Minibinder mutations against a Bacteroides DUF985 protein

The binder covers a surface of a Bacteroides DUF985 domain-containing protein that runs from a cluster of arginines, across a patch of proline and aromatic residues, to a short acidic stretch and the C-terminal glutamine. All structures and outcomes here are computed, and none has been confirmed by experiment.

Target sequence: MKAADWIEHLNLRRHPEGGYYREIFRTGKMVDGNKPAMTSIYYLLENNEISAFHRLSSPEVWYYHAGYPLMLYVIHPDGRLVTHLMNTDISGEQQVAIEPGCWFAAELPSHFGYALVSCAVAPAFTFDNFELGTFDELSKLFPEHEEVLRRLCQ

The starting design is a helical minibinder of 77 residues: GKELDRFMEENPEFARDIRADIGAAVFLILTSLKMIKKLSSEEKKERHRRLLERGIRLLARDLRELAERFREWRESR

Folding the sequences together gives this model.
Amino acid sequence: MKAADWIEHLNLRRHPEGGYYREIFRTGKMVDGNKPAMTSIYYLLENNEISAFHRLSSPEVWYYHAGYPLMLYVIHPDGRLVTHLMNTDISGEQQVAIEPGCWFAAELPSHFGYALVSCAVAPAFTFDNFELGTFDELSKLFPEHEEVLRRLCQ
Amino acid sequence: GKELDRFMEENPEFARDIRADIGAAVFLILTSLKMIKKLSSEEKKERHRRLLERGIRLLARDLRELAERFREWRESR
Repeated sequence: MKAADWIEHLNLRRHPEGGYYREIFRTGKMVDGNKPAMTSIYYLLENNEISAFHRLSSPEVWYYHAGYPLMLYVIHPDGRLVTHLMNTDISGEQQVAIEPGCWFAAELPSHFGYALVSCAVAPAFTFDNFELGTFDELSKLFPEHEEVLRRLCQ
Repeated sequence: GKELDRFMEENPEFARDIRADIGAAVFLILTSLKMIKKLSSEEKKERHRRLLERGIRLLARDLRELAERFREWRESR
């Protein structure tokens, strides 16, 4: 199974943070005024692509499906950096929850192949609750993480 | 209008897919525009200009597909 097979099979589209995705679920049930209660996507990274550092006002859970190991980087508001290796076996994690307000990014440590995950957000992912970070902004907030920020920011 | 709403109601899988496709294209466009204004690096701005162009092409393709499927549905009535 190659990345191109998944991209075609799941009809994935380019994401502004990097990688490919497709929203496959958005409930009609509303919460918090006008937000759907939940959305879920497939998300795929391949080769040297990154999911650049971004932040949501909702929690997001990542579920690993297939491919090569994926490293997820989470910077908490207090500056603490936590990493999660995601894969299919017990040497890593298959499910990771990211608390709202954290900046997070991802890459394949191998820099080749692909990783396929699902990402669920509740309340829903919207343009208004999504923020894509820049190196200039985030390096001022978290100067102690300059190396990872330089590699994984837009 | 009202015929378009009926078409979408009668074709729920297509409606879900085309809404997701258009949403993704619009999201790519809006985010790319925001980043072009926000970034200081000309190299990074140029990358987002390319993403903006891609988003515009995808939106145009998606709207053409919607229009074509809607026209076919109307003609089948």

Each variant is made from and compared with the baseline, meaning the best design so far. Mutations are always in the binder.

L51V, in helix 3, is predicted to be severely damaging. Binder Leu51 has no consistent contact with the target, yet with valine the complex cannot be modelled reliably. The contacts do not explain this, though a shorter, beta-branched residue may support the helix less well.

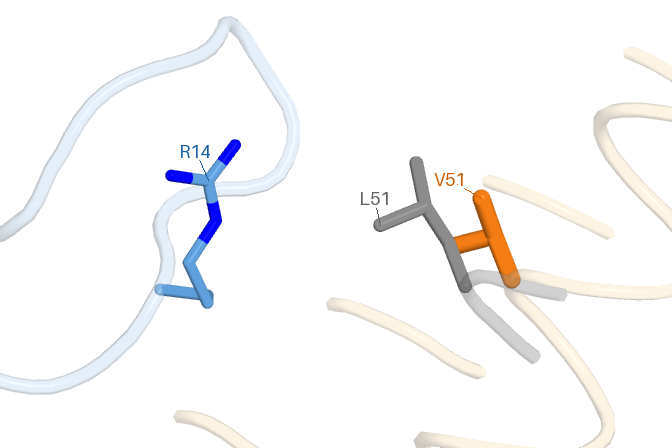
L51V near target Arg14, with the old side chain in gray, the new one in orange and target residues in blue. The close-ups each come from a single predicted structure, whose polar contacts are dashed; a bond that most other predictions lack is treated as absent in the text.

R47V, also in helix 3, leaves predicted affinity about the same. Binder Arg47 only grazes target Gln154 and valine makes no lasting contact, so there seems to be little to lose. The baseline keeps arginine.

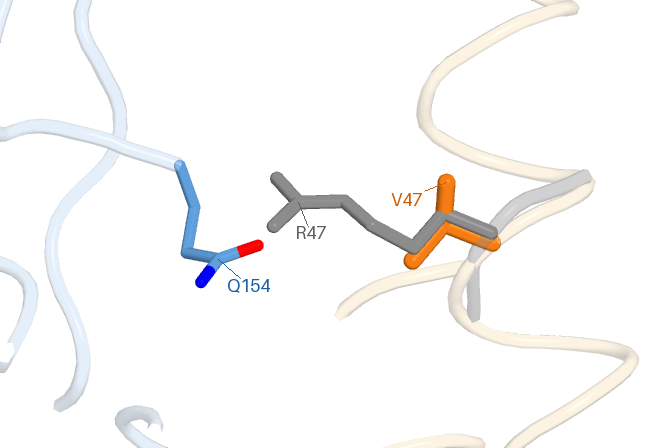
R47V beside target Gln154.

With D21S in helix 2, predicted affinity is much lower. Binder Asp21 lies against target Arg13 and forms salt bridges with both it and Arg22, while the serine variant has no dependable placement. A negative charge between these arginines probably helps anchor the helix.

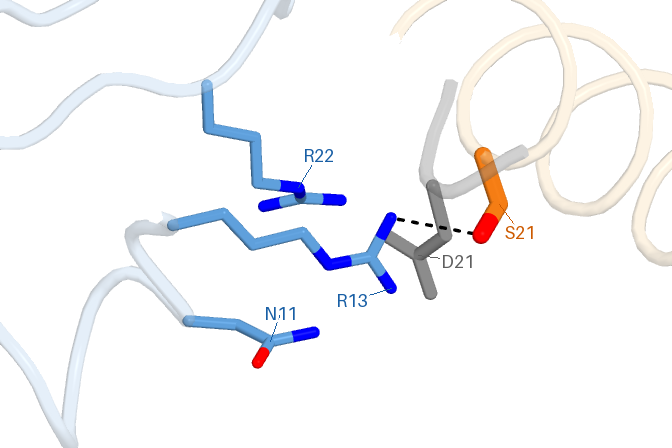
D21S with target Asn11, Arg13 and Arg22.

L39A, in the loop between helices 2 and 3, is predicted to be damaging. Binder Leu39 rests on target Thr134, and with alanine the binding mode becomes uncertain. A methyl group may be too short to supply that packing.

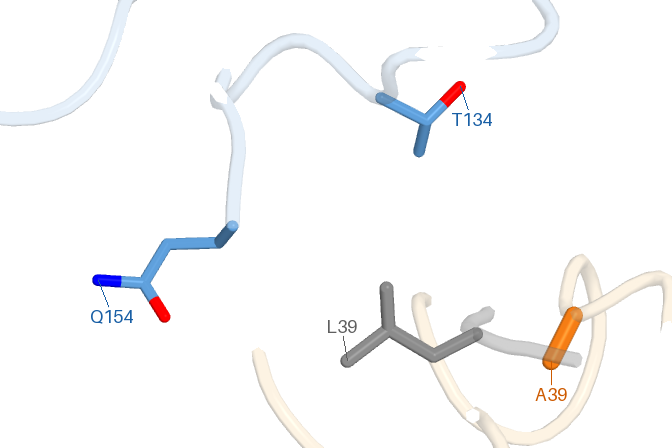
L39A near target Thr134 and Gln154.

R61V in helix 3 lowers predicted affinity. Binder Arg61 sits near the like charge of target Arg13, but removing the apparent repulsion leaves the binder without a clear position. Valine's low helix propensity may outweigh any electrostatic relief.

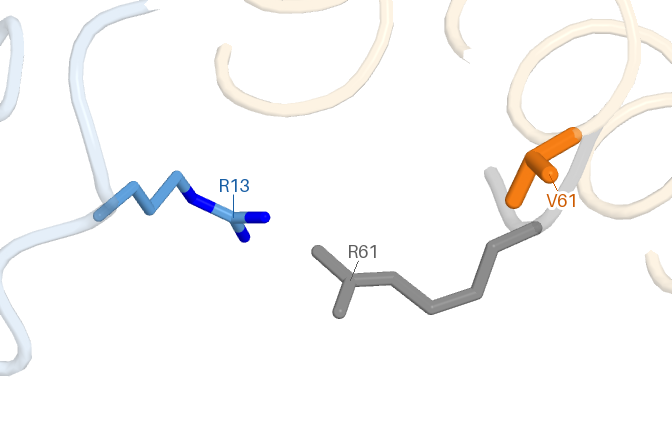
R61V beside target Arg13.

For T31F in helix 2, predicted affinity is lower. Binder Thr31 fits against target Pro16, whereas the phenylalanine variant cannot be placed with confidence. The ring is plausibly too large for the space.

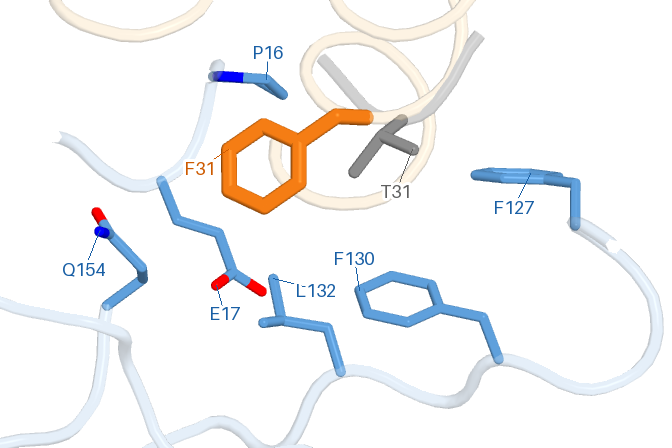
T31F among target residues including Pro16, Phe127, Phe130 and Leu132.

F27L, in helix 2, is predicted to be advantageous and becomes the baseline. Binder Phe27 contacts target His15, Pro16, Phe125, Phe127 and Phe130. Leucine keeps only Pro16 and Phe125, but binder Thr31 now reaches target Leu132. The smaller hydrophobic side chain may let the helix settle more comfortably on this patch, even though it touches less of it.

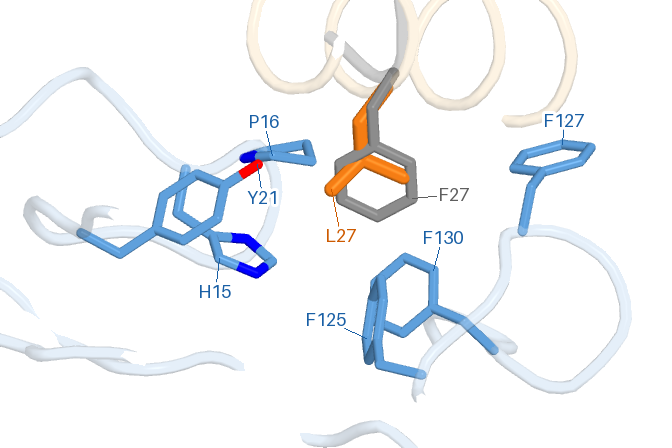
F27L with target His15, Pro16, Tyr21, Phe125, Phe127 and Phe130.

D21S, repeated on the baseline carrying Leu27, is predicted to be damaging. Serine forms a hydrogen bond with target Arg13 in place of the aspartate's salt bridges to Arg13 and Arg22. Target Arg13 also loses its packing with binder Ala24 and its salt bridge with binder Asp62, which suggests that Asp21 holds this arginine in position for other partners.

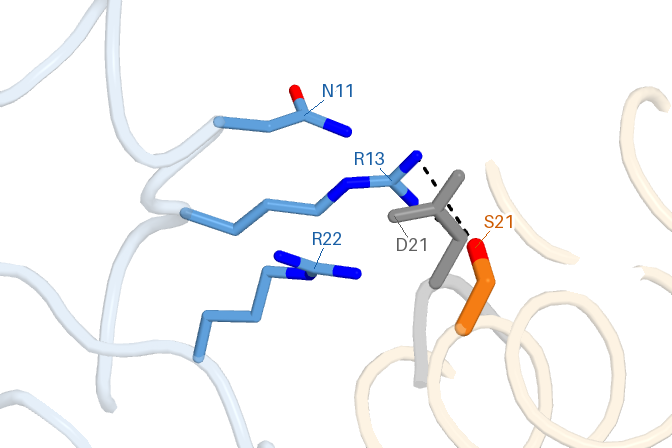
D21S shown with target Asn11, Arg13 and Arg22.

R47Y gives lower predicted affinity. In this baseline, binder Arg47 hydrogen-bonds to target Gln154, while tyrosine only brushes target Arg14 and Gln154. Losing that bond may be the cost, which would fit valine being tolerated earlier, when the bond was absent.

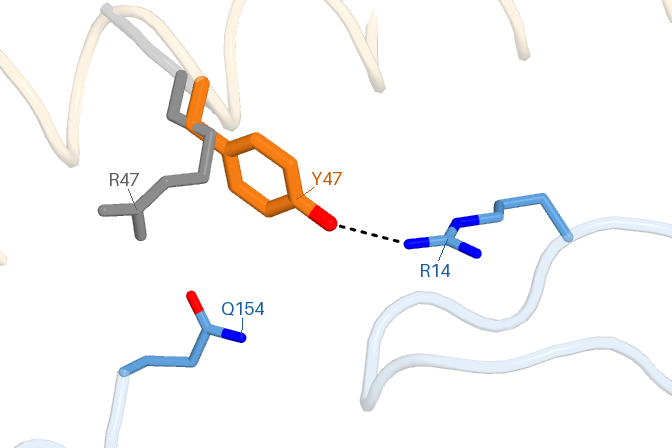
R47Y near target Arg14 and Gln154.

A24W, in helix 2, is predicted to be damaging. Binder Ala24 sits against target Arg13 and Tyr21. Tryptophan contacts target His15, Pro16, Tyr21, Phe125, Phe127 and Phe130, but with the binder docked differently. The indole apparently cannot fit the original arrangement, and its new contacts do not compensate.

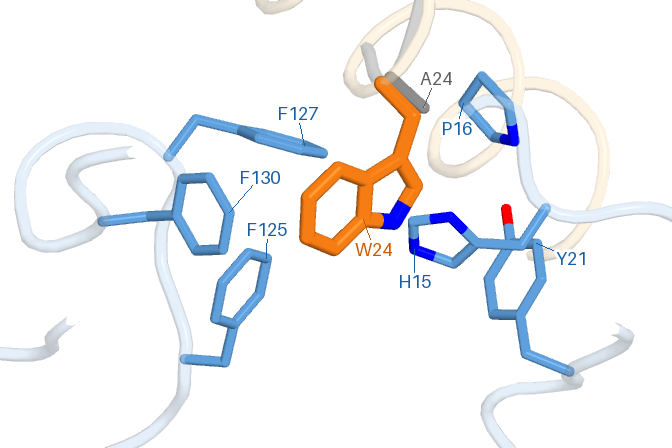
A24W, with the old binder laid onto the new pose, among target residues including Pro16, Tyr21 and Phe125.

L58N, in helix 3, raises predicted affinity and is carried forward. Leucine and asparagine alike make only glancing contact with target Arg13, although binder Arg54 gains packing against target Arg14. A smaller, polar side chain may suit this charged surface better, but the direct contacts do not settle the reason.

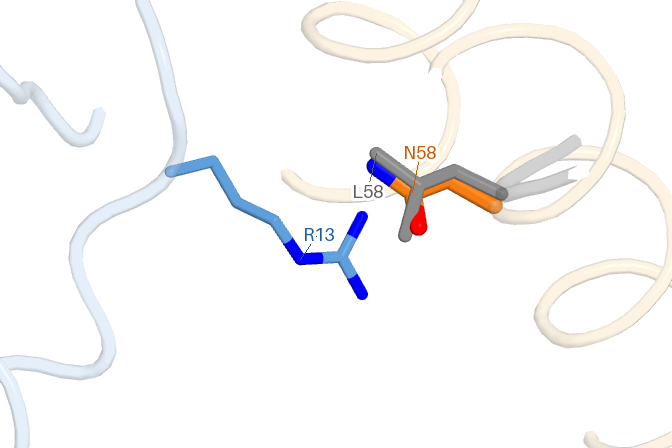
L58N beside target Arg13.

With N58W at the same position, predicted affinity is lower. Where asparagine skims target Arg13, tryptophan presses on target Arg14, His15 and Pro16, and the binder shifts. Binder Arg16 picks up target Glu23, and binder Asp17 gains packing and a salt bridge with target Arg13. However, binder Ala24 leaves target Tyr21, and binder Leu27 and Thr31 leave target Pro16. The bulk seems to lever helix 2 off its hydrophobic seat.

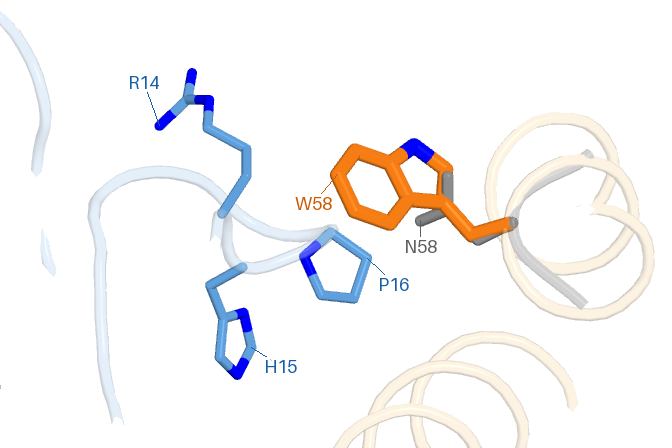
N58W with target Arg14, His15 and Pro16, the old binder laid onto the new pose.

S40L, in the loop after helix 2, is predicted to be highly damaging. Binder Ser40 hydrogen-bonds to target Asp136, and with leucine no reliable complex emerges. The likely problem is replacing a hydroxyl with a larger nonpolar group beside a carboxylate.

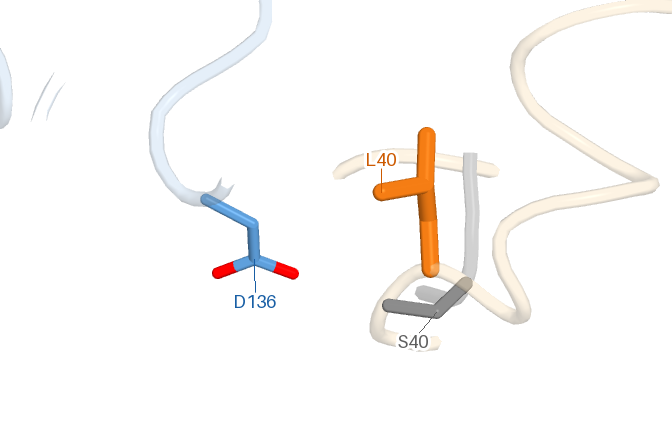
S40L beside target Asp136.

R54E, in helix 3, is predicted to be advantageous and joins the baseline. Binder Arg54 lies against target Arg14 despite their shared positive charge. Glutamate keeps the packing and adds a salt bridge, and binder Leu51 now meets the same arginine. Turning repulsion into attraction is the probable source of the gain.

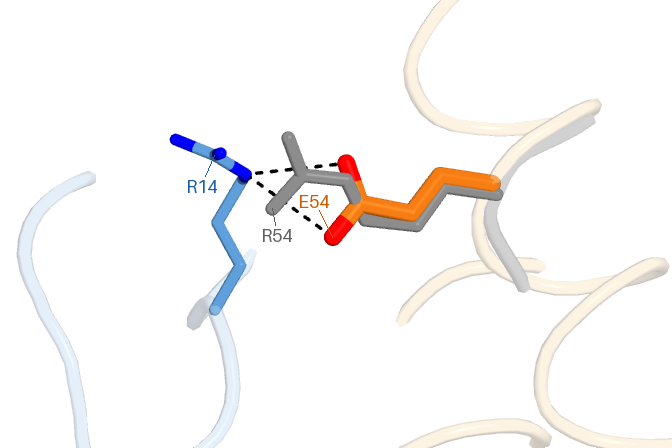
R54E beside target Arg14.

A24L makes predicted affinity much lower. Leucine touches target Arg13 and Tyr21 just as alanine does, and binder Leu27 even gains target His15 and Phe127, so the contacts alone do not explain the drop. Together with the tryptophan result, it suggests that this position has room only for a small side chain.

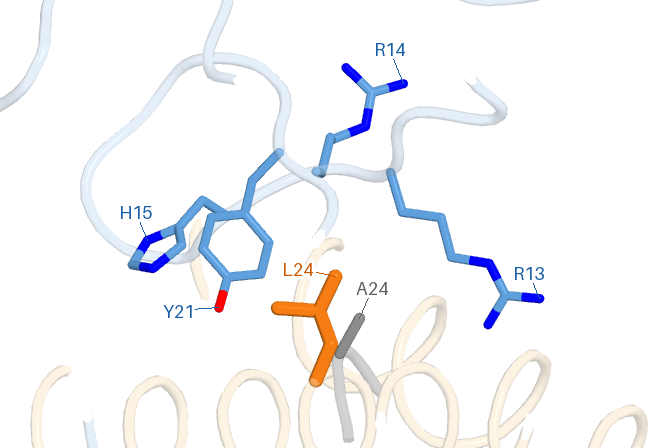
A24L with target Arg13, Arg14, His15 and Tyr21.

K44H, early in helix 3, is predicted to be tolerated, with no clear change, and is not kept. Histidine retains the lysine's packing against target Gln154 but not its hydrogen bond to that residue's backbone. Binder Met35 also loses touch with Gln154, so these particular contacts appear to contribute little.

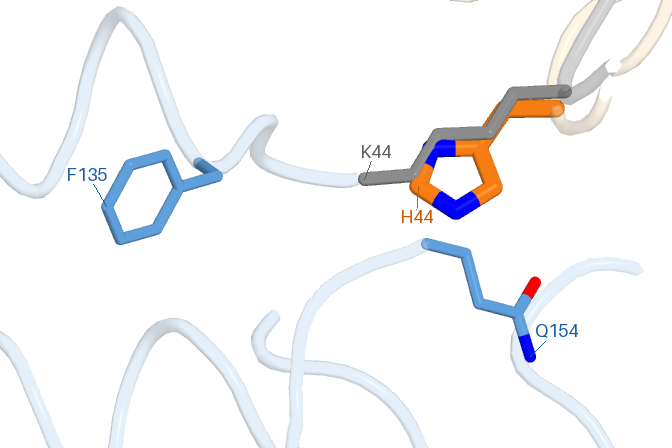
K44H near target Phe135 and Gln154.

After M8L in helix 1, predicted affinity is essentially unchanged, and the baseline stays as it is. Neither methionine nor leucine has a persistent target contact, consistent with a conservative swap away from the interface.

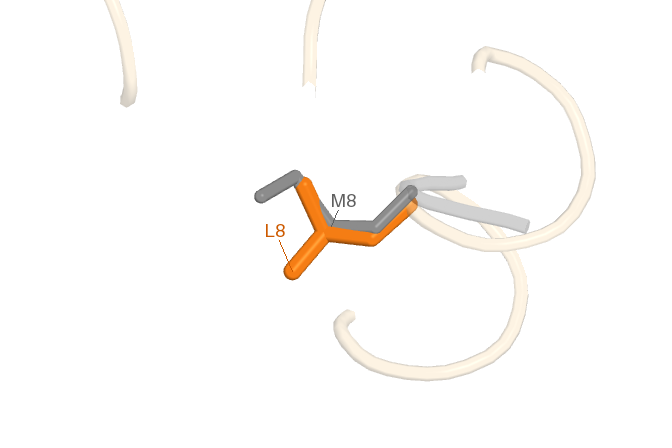
M8L, with no target residue close enough to be drawn.

The best design overall is F27L/R54E/L58N, with a confidently modelled interface and much higher predicted affinity than the start: GKELDRFMEENPEFARDIRADIGAAVLLILTSLKMIKKLSSEEKKERHRRLLEEGIRNLARDLRELAERFREWRESR

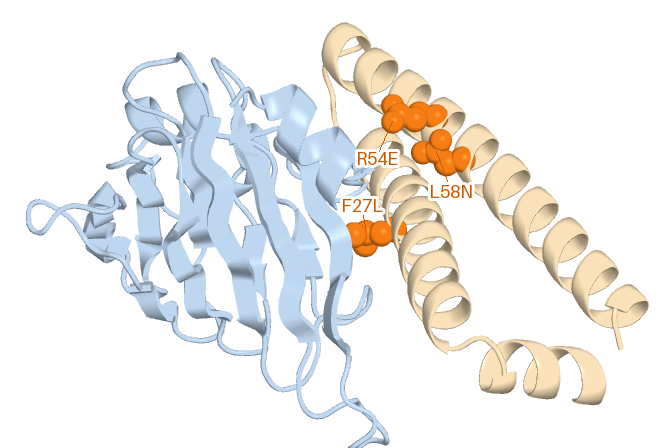
The final complex, with the target in pale blue, the binder in pale orange and the side chains of F27L/R54E/L58N as orange spheres.

The predictions favor a binder that meets the target's arginines with acidic side chains. Binder Asp21 bridges target Arg13 and Arg22, and binder Glu54 pairs with target Arg14. Binder Asp17 and Asp62 add further salt bridges, though neither is tested by mutation. Nearby, binder position 58 does better with asparagine than with leucine or tryptophan.

Over target Pro16, Tyr21 and Phe125, the predictions favor modest side chains on binder helix 2: alanine at 24, leucine at 27 and threonine at 31. At the far end they favor keeping binder Leu39 against target Thr134 and binder Ser40 bonded to target Asp136, while binder position 44 is more forgiving. The changes to avoid are added bulk at binder positions 24, 31 and 58, loss of the charge at 21 or the hydroxyl at 40, tyrosine at 47, and valine at 51 or 61. Extra contacts bring no predicted benefit here when they displace the binder.